# A minibinder against a Paenibacillus GreA/GreB domain protein

A tyrosine at the end of a helix, flanked by a histidine and another tyrosine, marks one edge of this binding site. The target was a transcription elongation factor GreA/GreB C-terminal domain-containing protein from Paenibacillus, and the binder was an 89-residue minibinder. All structures and outcomes were computed, and none was confirmed by experiment.

Target sequence: MNHSLLLQTSRTQLVKQLLYFDEERNGFLNHYYPGKHPQRKQAEELINRYCTVLEQLLSDYSEEKLCSSVLIGSRLDLRYLADGYIDTYTIVFPAYTDPAEGKISWLSPLGMQLLMAQRNHEYELEVPSGKISVMIDNISFENSGEVDSAV

Starting binder: RSELMELLIETFEKVYNSEEDVSVVFDKLEDKRGNRYEVEIAKNEEYGALVSIMFIDEKKGPSLEVPAPMPLQVILEMVENLEIEIIKD

Predicted starting complex, target first:
Amino acid sequence: MNHSLLLQTSRTQLVKQLLYFDEERNGFLNHYYPGKHPQRKQAEELINRYCTVLEQLLSDYSEEKLCSSVLIGSRLDLRYLADGYIDTYTIVFPAYTDPAEGKISWLSPLGMQLLMAQRNHEYELEVPSGKISVMIDNISFENSGEVDSAV
Amino acid sequence: RSELMELLIETFEKVYNSEEDVSVVFDKLEDKRGNRYEVEIAKNEEYGALVSIMFIDEKKGPSLEVPAPMPLQVILEMVENLEIEIIKD
Repeated sequence: MNHSLLLQTSRTQLVKQLLYFDEERNGFLNHYYPGKHPQRKQAEELINRYCTVLEQLLSDYSEEKLCSSVLIGSRLDLRYLADGYIDTYTIVFPAYTDPAEGKISWLSPLGMQLLMAQRNHEYELEVPSGKISVMIDNISFENSGEVDSAV
Repeated sequence: RSELMELLIETFEKVYNSEEDVSVVFDKLEDKRGNRYEVEIAKNEEYGALVSIMFIDEKKGPSLEVPAPMPLQVILEMVENLEIEIIKD
């Protein structure tokens, strides 16, 4: 695939995410967090921050910036600092979740903590067993950020 | 709608409305590719009921700890899209 075409395709997908969250936010929140769901406010705040990050990225768009932080559609190598083991994940919209292929929803506990995390920065993740220290070694955009279209 | 999806919805409602500290585990779940899953629905004072799903990696085995809460609708869509069903032994 042409490198320039891939970069443009990625830009188009991210613009569609902004439009989706602008136009379909209430439907999305009502679908996944109906009524007074206790996590609804947290999800809405995350959407707001993510949209801000997307706007900043799109205003000065480059491959370097596309691969500097985790987005919906990013593939990332997550290194566990305790033992050096590496897992690979792709962050997707909920409809495309497939754990066997390493595709985790941005609404999952791990996905929510990884979203917008920066490459080569150390983070502590909250997991059921406590806190674990990780670093994101590599980020690529895998054209896996298609919005929920299972309407 | 699959038999599993209906059972998950029914169980969620029963757990959510329960006054007892109850938990229901679905641990005989497989998709058509042979991947295994575990779903837990547990009473919770803050959320009413918590739903989680765990992918069972045969090389690493299942985690003994329950993941943090996930919306029921995400799990229902996983069941539908991956065609997860209850295994009959």

Initially, the binder's second helix lay against that tyrosine, target Tyr32, and neighboring His31. Binder Arg33 formed salt bridges with target Asp98 and Glu101, and binder Lys60 paired with target Asp87. Each variant was made from the running best and compared with it. All substitutions were in the binder.

## 1. E46W

E46W was predicted to make the binder engage the target less well. Glu46, in a loop, had only grazed target Pro38, and the tryptophan found no steady partner. The binder shifted, bringing its Leu64 against target Leu110 and Val127 but drawing its Tyr47 away from target Pro38 and Gln39. The large ring apparently disturbed the fit without contributing to it.

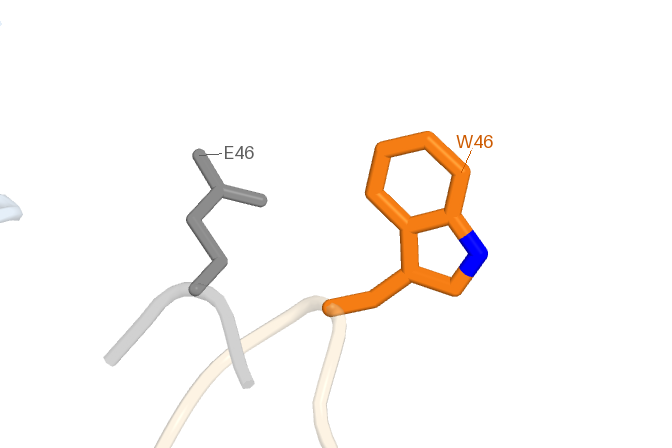
E46W, with the old side chain in gray and the new in orange; target residues, blue in other close-ups, are too distant to be drawn. Only one of the repeated predictions is pictured each time, with dashes for its possible hydrogen bonds; the text follows the consensus of the predictions, so the two can differ.

## 2. R33M and P67S

For R33M with P67S, the predicted binding verdict was unfavorable. The variant could not be placed with confidence. Methionine lacked the charge that had paired loop residue Arg33 with target Asp98 and Glu101, while serine replaced a strand proline that had brushed target Pro128. Lost charge pairing was a plausible cause, but neither substitution was tested alone.

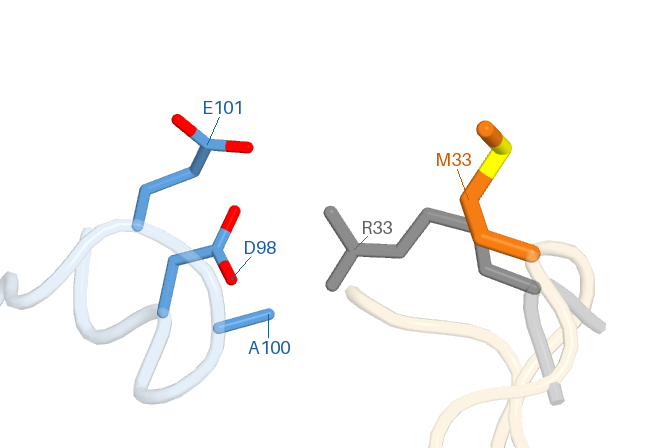
R33M beside target Asp98, Ala100 and Glu101.

## 3. E65Y and Q73W

All told, the variant combining E65Y and Q73W was predicted to bind much more weakly. No reliable pose emerged. Glu65, in the fifth strand, had lacked a steady partner, whereas Gln73, in the second helix, had rested against target His31 and Tyr32. Tryptophan may have crowded those rings, although the paired change left this uncertain.

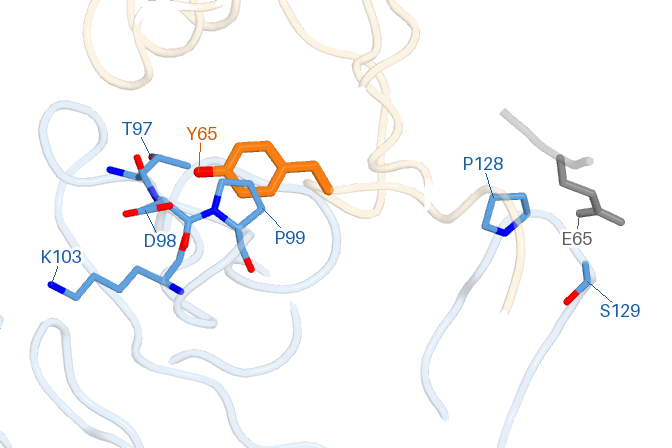
E65Y laid onto the earlier pose, with target residues including Pro99, Lys103 and Pro128.

## 4. P69S

Relative to the running best, P69S left the modelled interaction about as strong. Loop residue Pro69 had only skimmed target Gln39 and Pro109. Serine kept a faint contact with Pro109, while binder Ala68 lost its packing there. The proline ring seemed to contribute little, and the substitution was not kept.

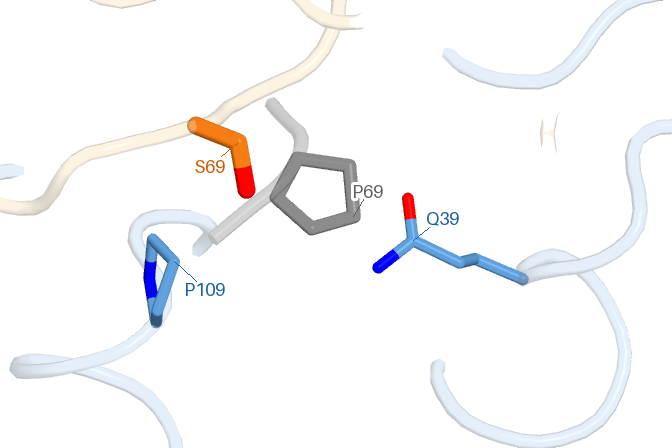
P69S beside target Gln39 and Pro109.

## 5. K60H and Q73T

K60H together with Q73T made predicted binding worse. Loop residue Lys60 had lain against target Tyr85 and formed a salt bridge with Asp87; the shorter, largely neutral histidine scarcely reached either. Thr73 exchanged glutamine's packing against target His31 and Tyr32 for a hydrogen bond to the His31 backbone. The pose moved, gaining contacts at binder Pro62 but losing some at Tyr47, Ala68 and Val74. Neither substitution could be blamed individually.

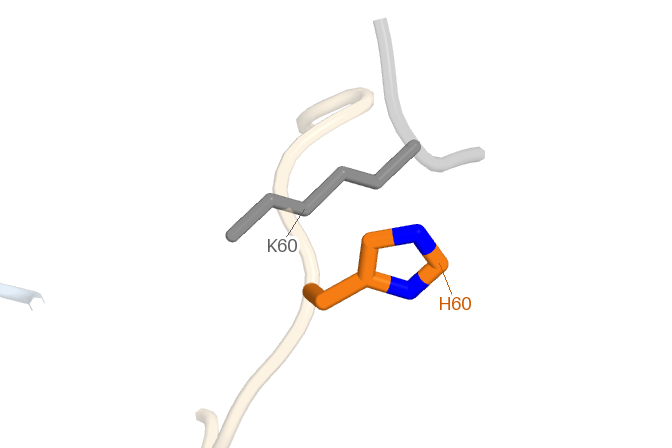
K60H, with the old binder laid onto the new pose and no target residue near enough to be drawn.

## 6. V74S

For V74S, the computed binding verdict was essentially neutral. Val74, in the second helix, had nestled against target Tyr32 and Pro94. Serine made only glancing contact with these and Leu107, and binder Met70 lost touch with target Ser108. The contacts did not explain why a polar residue was tolerated on this nonpolar patch. Valine was retained.

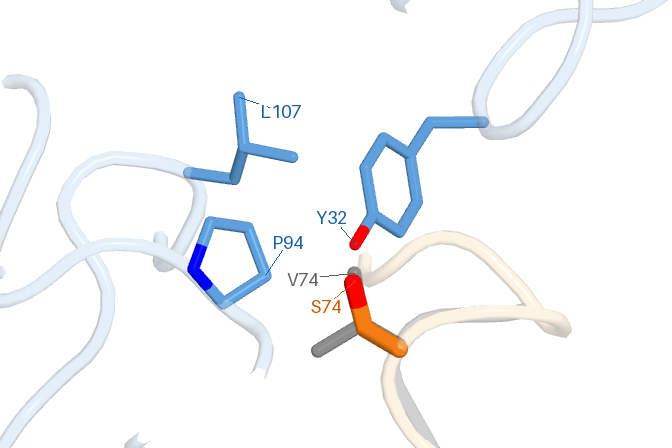
V74S among target Tyr32, Pro94 and Leu107.

## 7. E65Y and P67L

The variant carrying E65Y and P67L was predicted to bind more strongly. In the fifth strand, Tyr65 reached target Leu110 where glutamate had found no lasting contact, and Leu67 settled against target Pro128, which proline had merely brushed. Both presented more nonpolar surface to a nonpolar region, a likely source of the gain, though their shares could not be separated. The result also cast suspicion on Q73W in variant 3. This design became the running best.

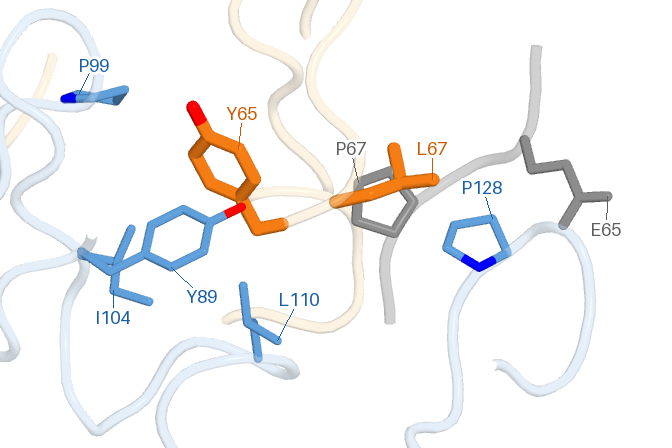
E65Y and P67L, with the old binder laid onto the new pose, near target Tyr89, Pro99, Ile104, Leu110 and Pro128.

## 8. Q73K

Relative to the running best, Q73K strengthened the predicted interaction. Glutamine had contacted both His31 and Tyr32 of the target; lysine lay against His31 alone and formed no salt bridge. The pose shifted, moving binder Tyr47 from target Pro38 and Gln39 to Pro34. Binder Leu50 met target Pro38 and binder Met54 met target Pro128, while binder Met70 left target Ser108. The benefit probably came from this new seating against the prolines. Q73K was carried forward.

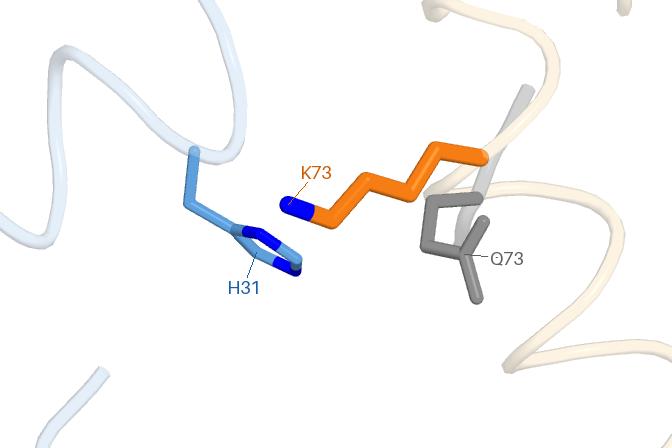
Q73K beside target His31, with the old binder laid onto the new pose.

## 9. A68K

A68K made predicted binding far worse. The backbone of loop residue Ala68 had been hydrogen-bonded to that of target Leu107. Lysine instead lay against target Pro109 and formed a salt bridge with Glu126. The binder moved and, despite new contacts elsewhere, surrendered the proline packing that its Tyr47, Leu50 and Met54 had gained in variant 8. The long side chain seemed to win its charge pair at the expense of the wider fit.

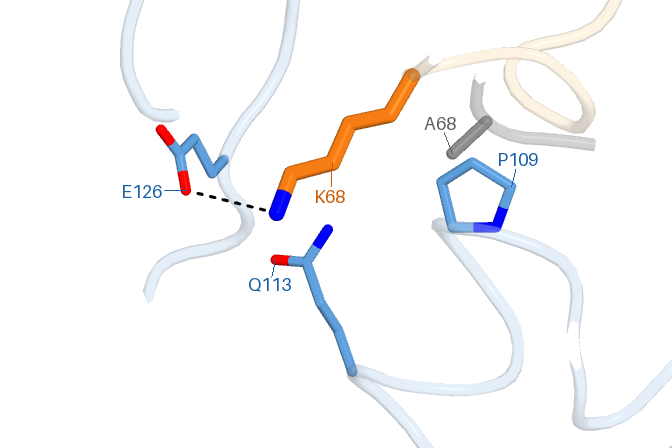
A68K near target Pro109, Gln113 and Glu126, with the old binder laid onto the new pose.

## 10. F55Y and M78F

For F55Y with M78F, the predicted verdict was strongly unfavorable. Tyr55, in the fourth strand, preserved phenylalanine's contacts with target Pro99 and Ala100. Phe78, in the second helix, kept methionine's contact with target Thr97 but not with Pro94. Binder Leu67 and Ala68 also lost their hold on target Leu107. Either the added hydroxyl or the rigid ring could have unsettled the fit.

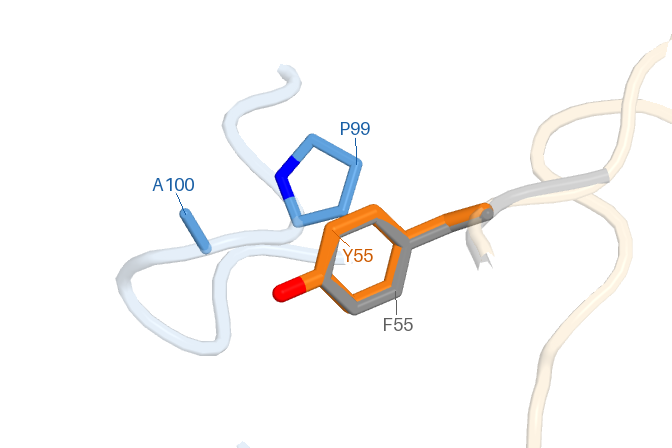
F55Y beside target Pro99 and Ala100.

## 11. K60L

The K60L variant was expected to bind far more weakly. In the running best, Lys60 leaned on target Tyr85 without a salt bridge. Leucine preserved that contact, but binder Pro62 lost its packing against target Tyr80. So small a change did not account for the size of the drop. Positive charge near target Asp87 may have mattered even without direct pairing, which would also fit the histidine in variant 5.

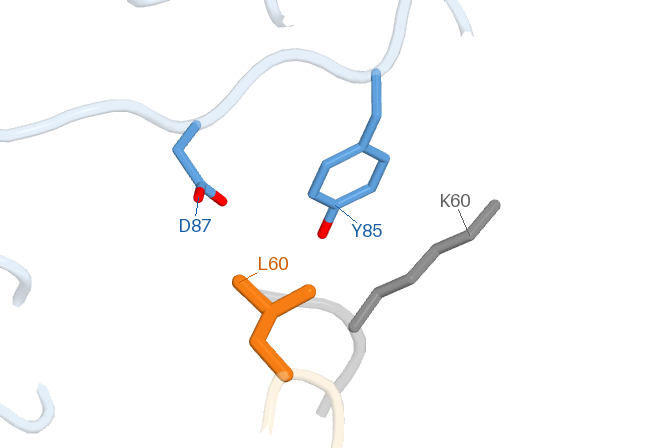
K60L near target Tyr85 and Asp87, with the old binder laid onto the new pose.

## 12. F55H and L82I

Relative to the running best, F55H with L82I greatly weakened the modelled interaction. The resulting pose was uncertain. Phe55 had covered target Pro99 and Ala100, while helix residue Leu82 had only skirted target Thr97, Asp98 and Pro99. Histidine, like tyrosine earlier, brought polarity to a nonpolar contact, but β-branched isoleucine might also have strained the helix.

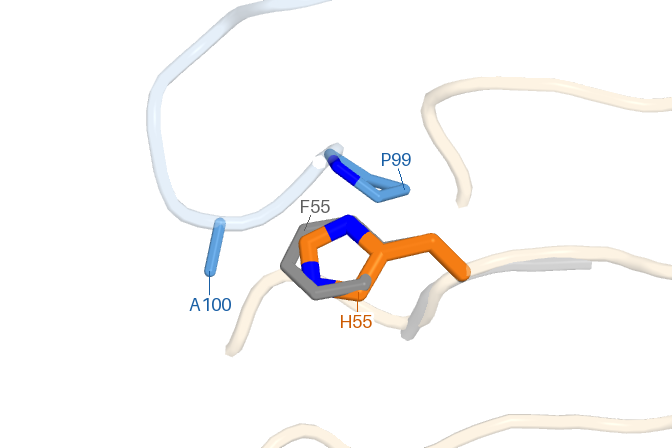
F55H laid onto the earlier pose, beside target Pro99 and Ala100.

## 13. Y37R and L67E

Y37R together with L67E made predicted binding much worse. No dependable complex was obtained. Tyr37, in the third strand, had lightly touched target Pro99, and Leu67 had by now come to rest on target Leu107. Both substitutions placed charges beside nonpolar groups, where shedding water would probably be costly, but their effects were not separated.

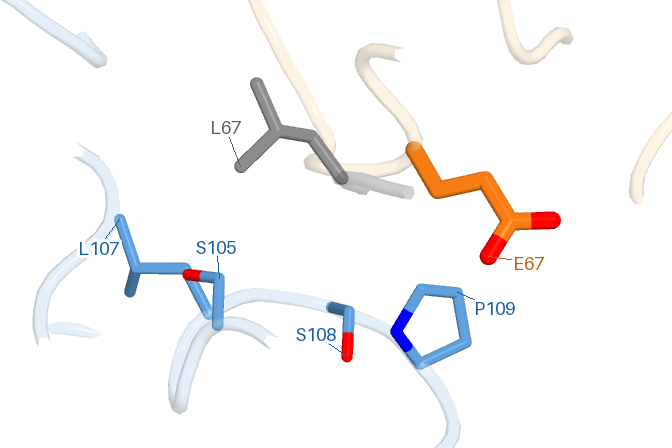
L67E near target Ser105, Leu107, Ser108 and Pro109.

## 14. L64N

For L64N, the computed binding verdict was unfavorable. Leu64, in the fifth strand, had fitted against target Tyr89 and Leu110, whereas asparagine held no steady contact. The pose shifted: binder Tyr65 took up Leu110 and binder Tyr47 returned to target Pro38 and Gln39, but the proline contacts gained in variant 8 disappeared. An amide appeared to be a poor match for this hydrophobic patch.

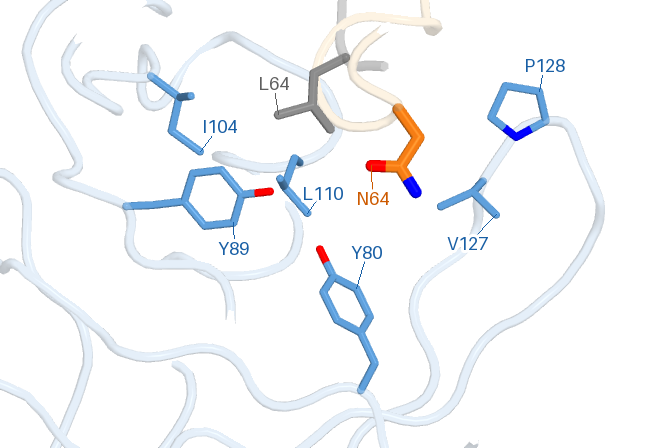
L64N with target residues including Tyr80, Tyr89, Ile104 and Leu110.

## 15. R33Y and M70L

All told, the variant with R33Y and M70L was predicted to bind much more weakly. Its placement was unreliable. Tyrosine could not reproduce the salt bridges of Arg33 to target Asp98 and Glu101, and branched leucine replaced a flexible loop methionine lodged among target Tyr32, Tyr33 and Leu107. The echo of variant 2 suggested a need for arginine, without isolating it.

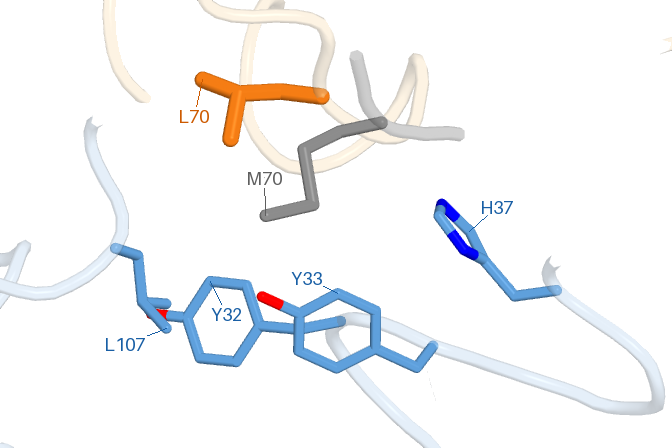
M70L laid onto the earlier pose, among target Tyr32, Tyr33, His37 and Leu107.

## 16. P62R

Relative to the running best, P62R made the predicted interaction stronger. Pro62, in the fifth strand, had rested against target Tyr80 and Val127. Arginine hydrogen-bonded to Tyr80 and formed a salt bridge with Asp87, and binder Lys60 left target Tyr85 to pair with Asp87 again. Binder Tyr37 and Pro71 gained packing against target Pro99 and Tyr32, respectively. The backbone bond between binder Ala68 and target Leu107 was lost, but the new contacts apparently outweighed it. P62R was kept.

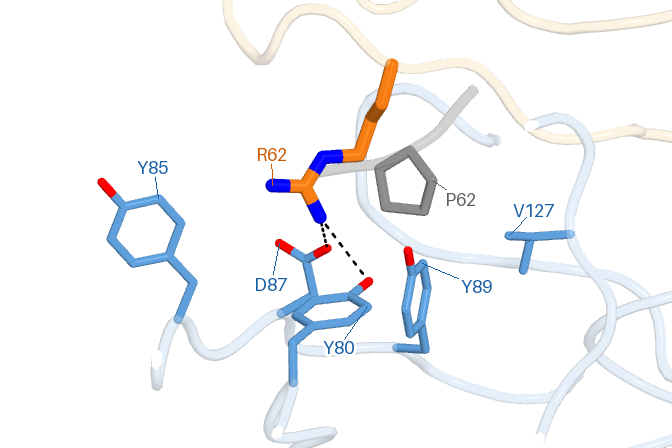
P62R among target Tyr80, Tyr85, Asp87, Tyr89 and Val127.

## What the predictions favored

The best design overall carried P62R, E65Y, P67L and Q73K. It was predicted to bind far better than the starting binder, with a confidently modelled interface.

Final binder: RSELMELLIETFEKVYNSEEDVSVVFDKLEDKRGNRYEVEIAKNEEYGALVSIMFIDEKKGRSLYVLAPMPLKVILEMVENLEIEIIKD

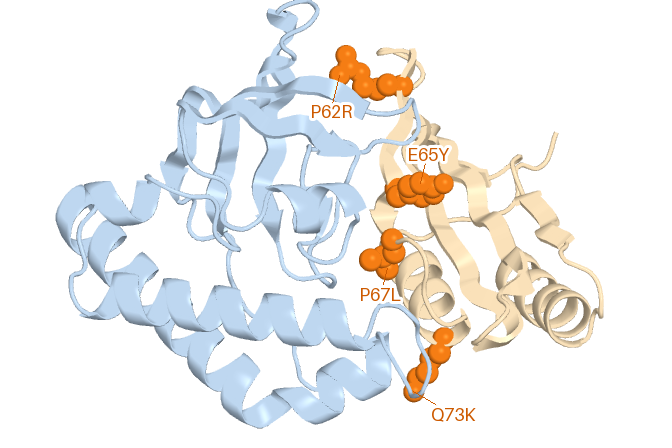
The final complex, with the target pale blue, the binder pale orange and the substituted side chains as orange spheres.

The predictions favored long, positively charged side chains facing the target's acidic residues: binder Lys60 and Arg62 at Asp87 and, on less direct evidence, Arg33 at Asp98 and Glu101.

Between these, they favored hydrophobic and aromatic groups. Binder Leu64 met target Tyr89, Tyr65 met Pro109 and Pro128, Leu67 met Leu107, and Phe55 covered Pro99 and Ala100. Binder Tyr47, Leu50 and Met54 lay against target prolines. At the target's His31 and Tyr32 edge, lysine was preferred to glutamine at binder position 73, with Met70, Pro71 and Val74 supplying nonpolar contact and Glu77 a hydrogen bond.

Serine was tolerated at binder positions 69 and 74 of the starting design. The single changes to avoid were tryptophan at 46, loss of charge at 60, a polar amide at 64 and lysine in place of the small Ala68. Replacing Arg33, Phe55, Met70 or Met78, or putting a charge at 37 or 67, was disfavored only in paired substitutions, so those cautions remained less certain.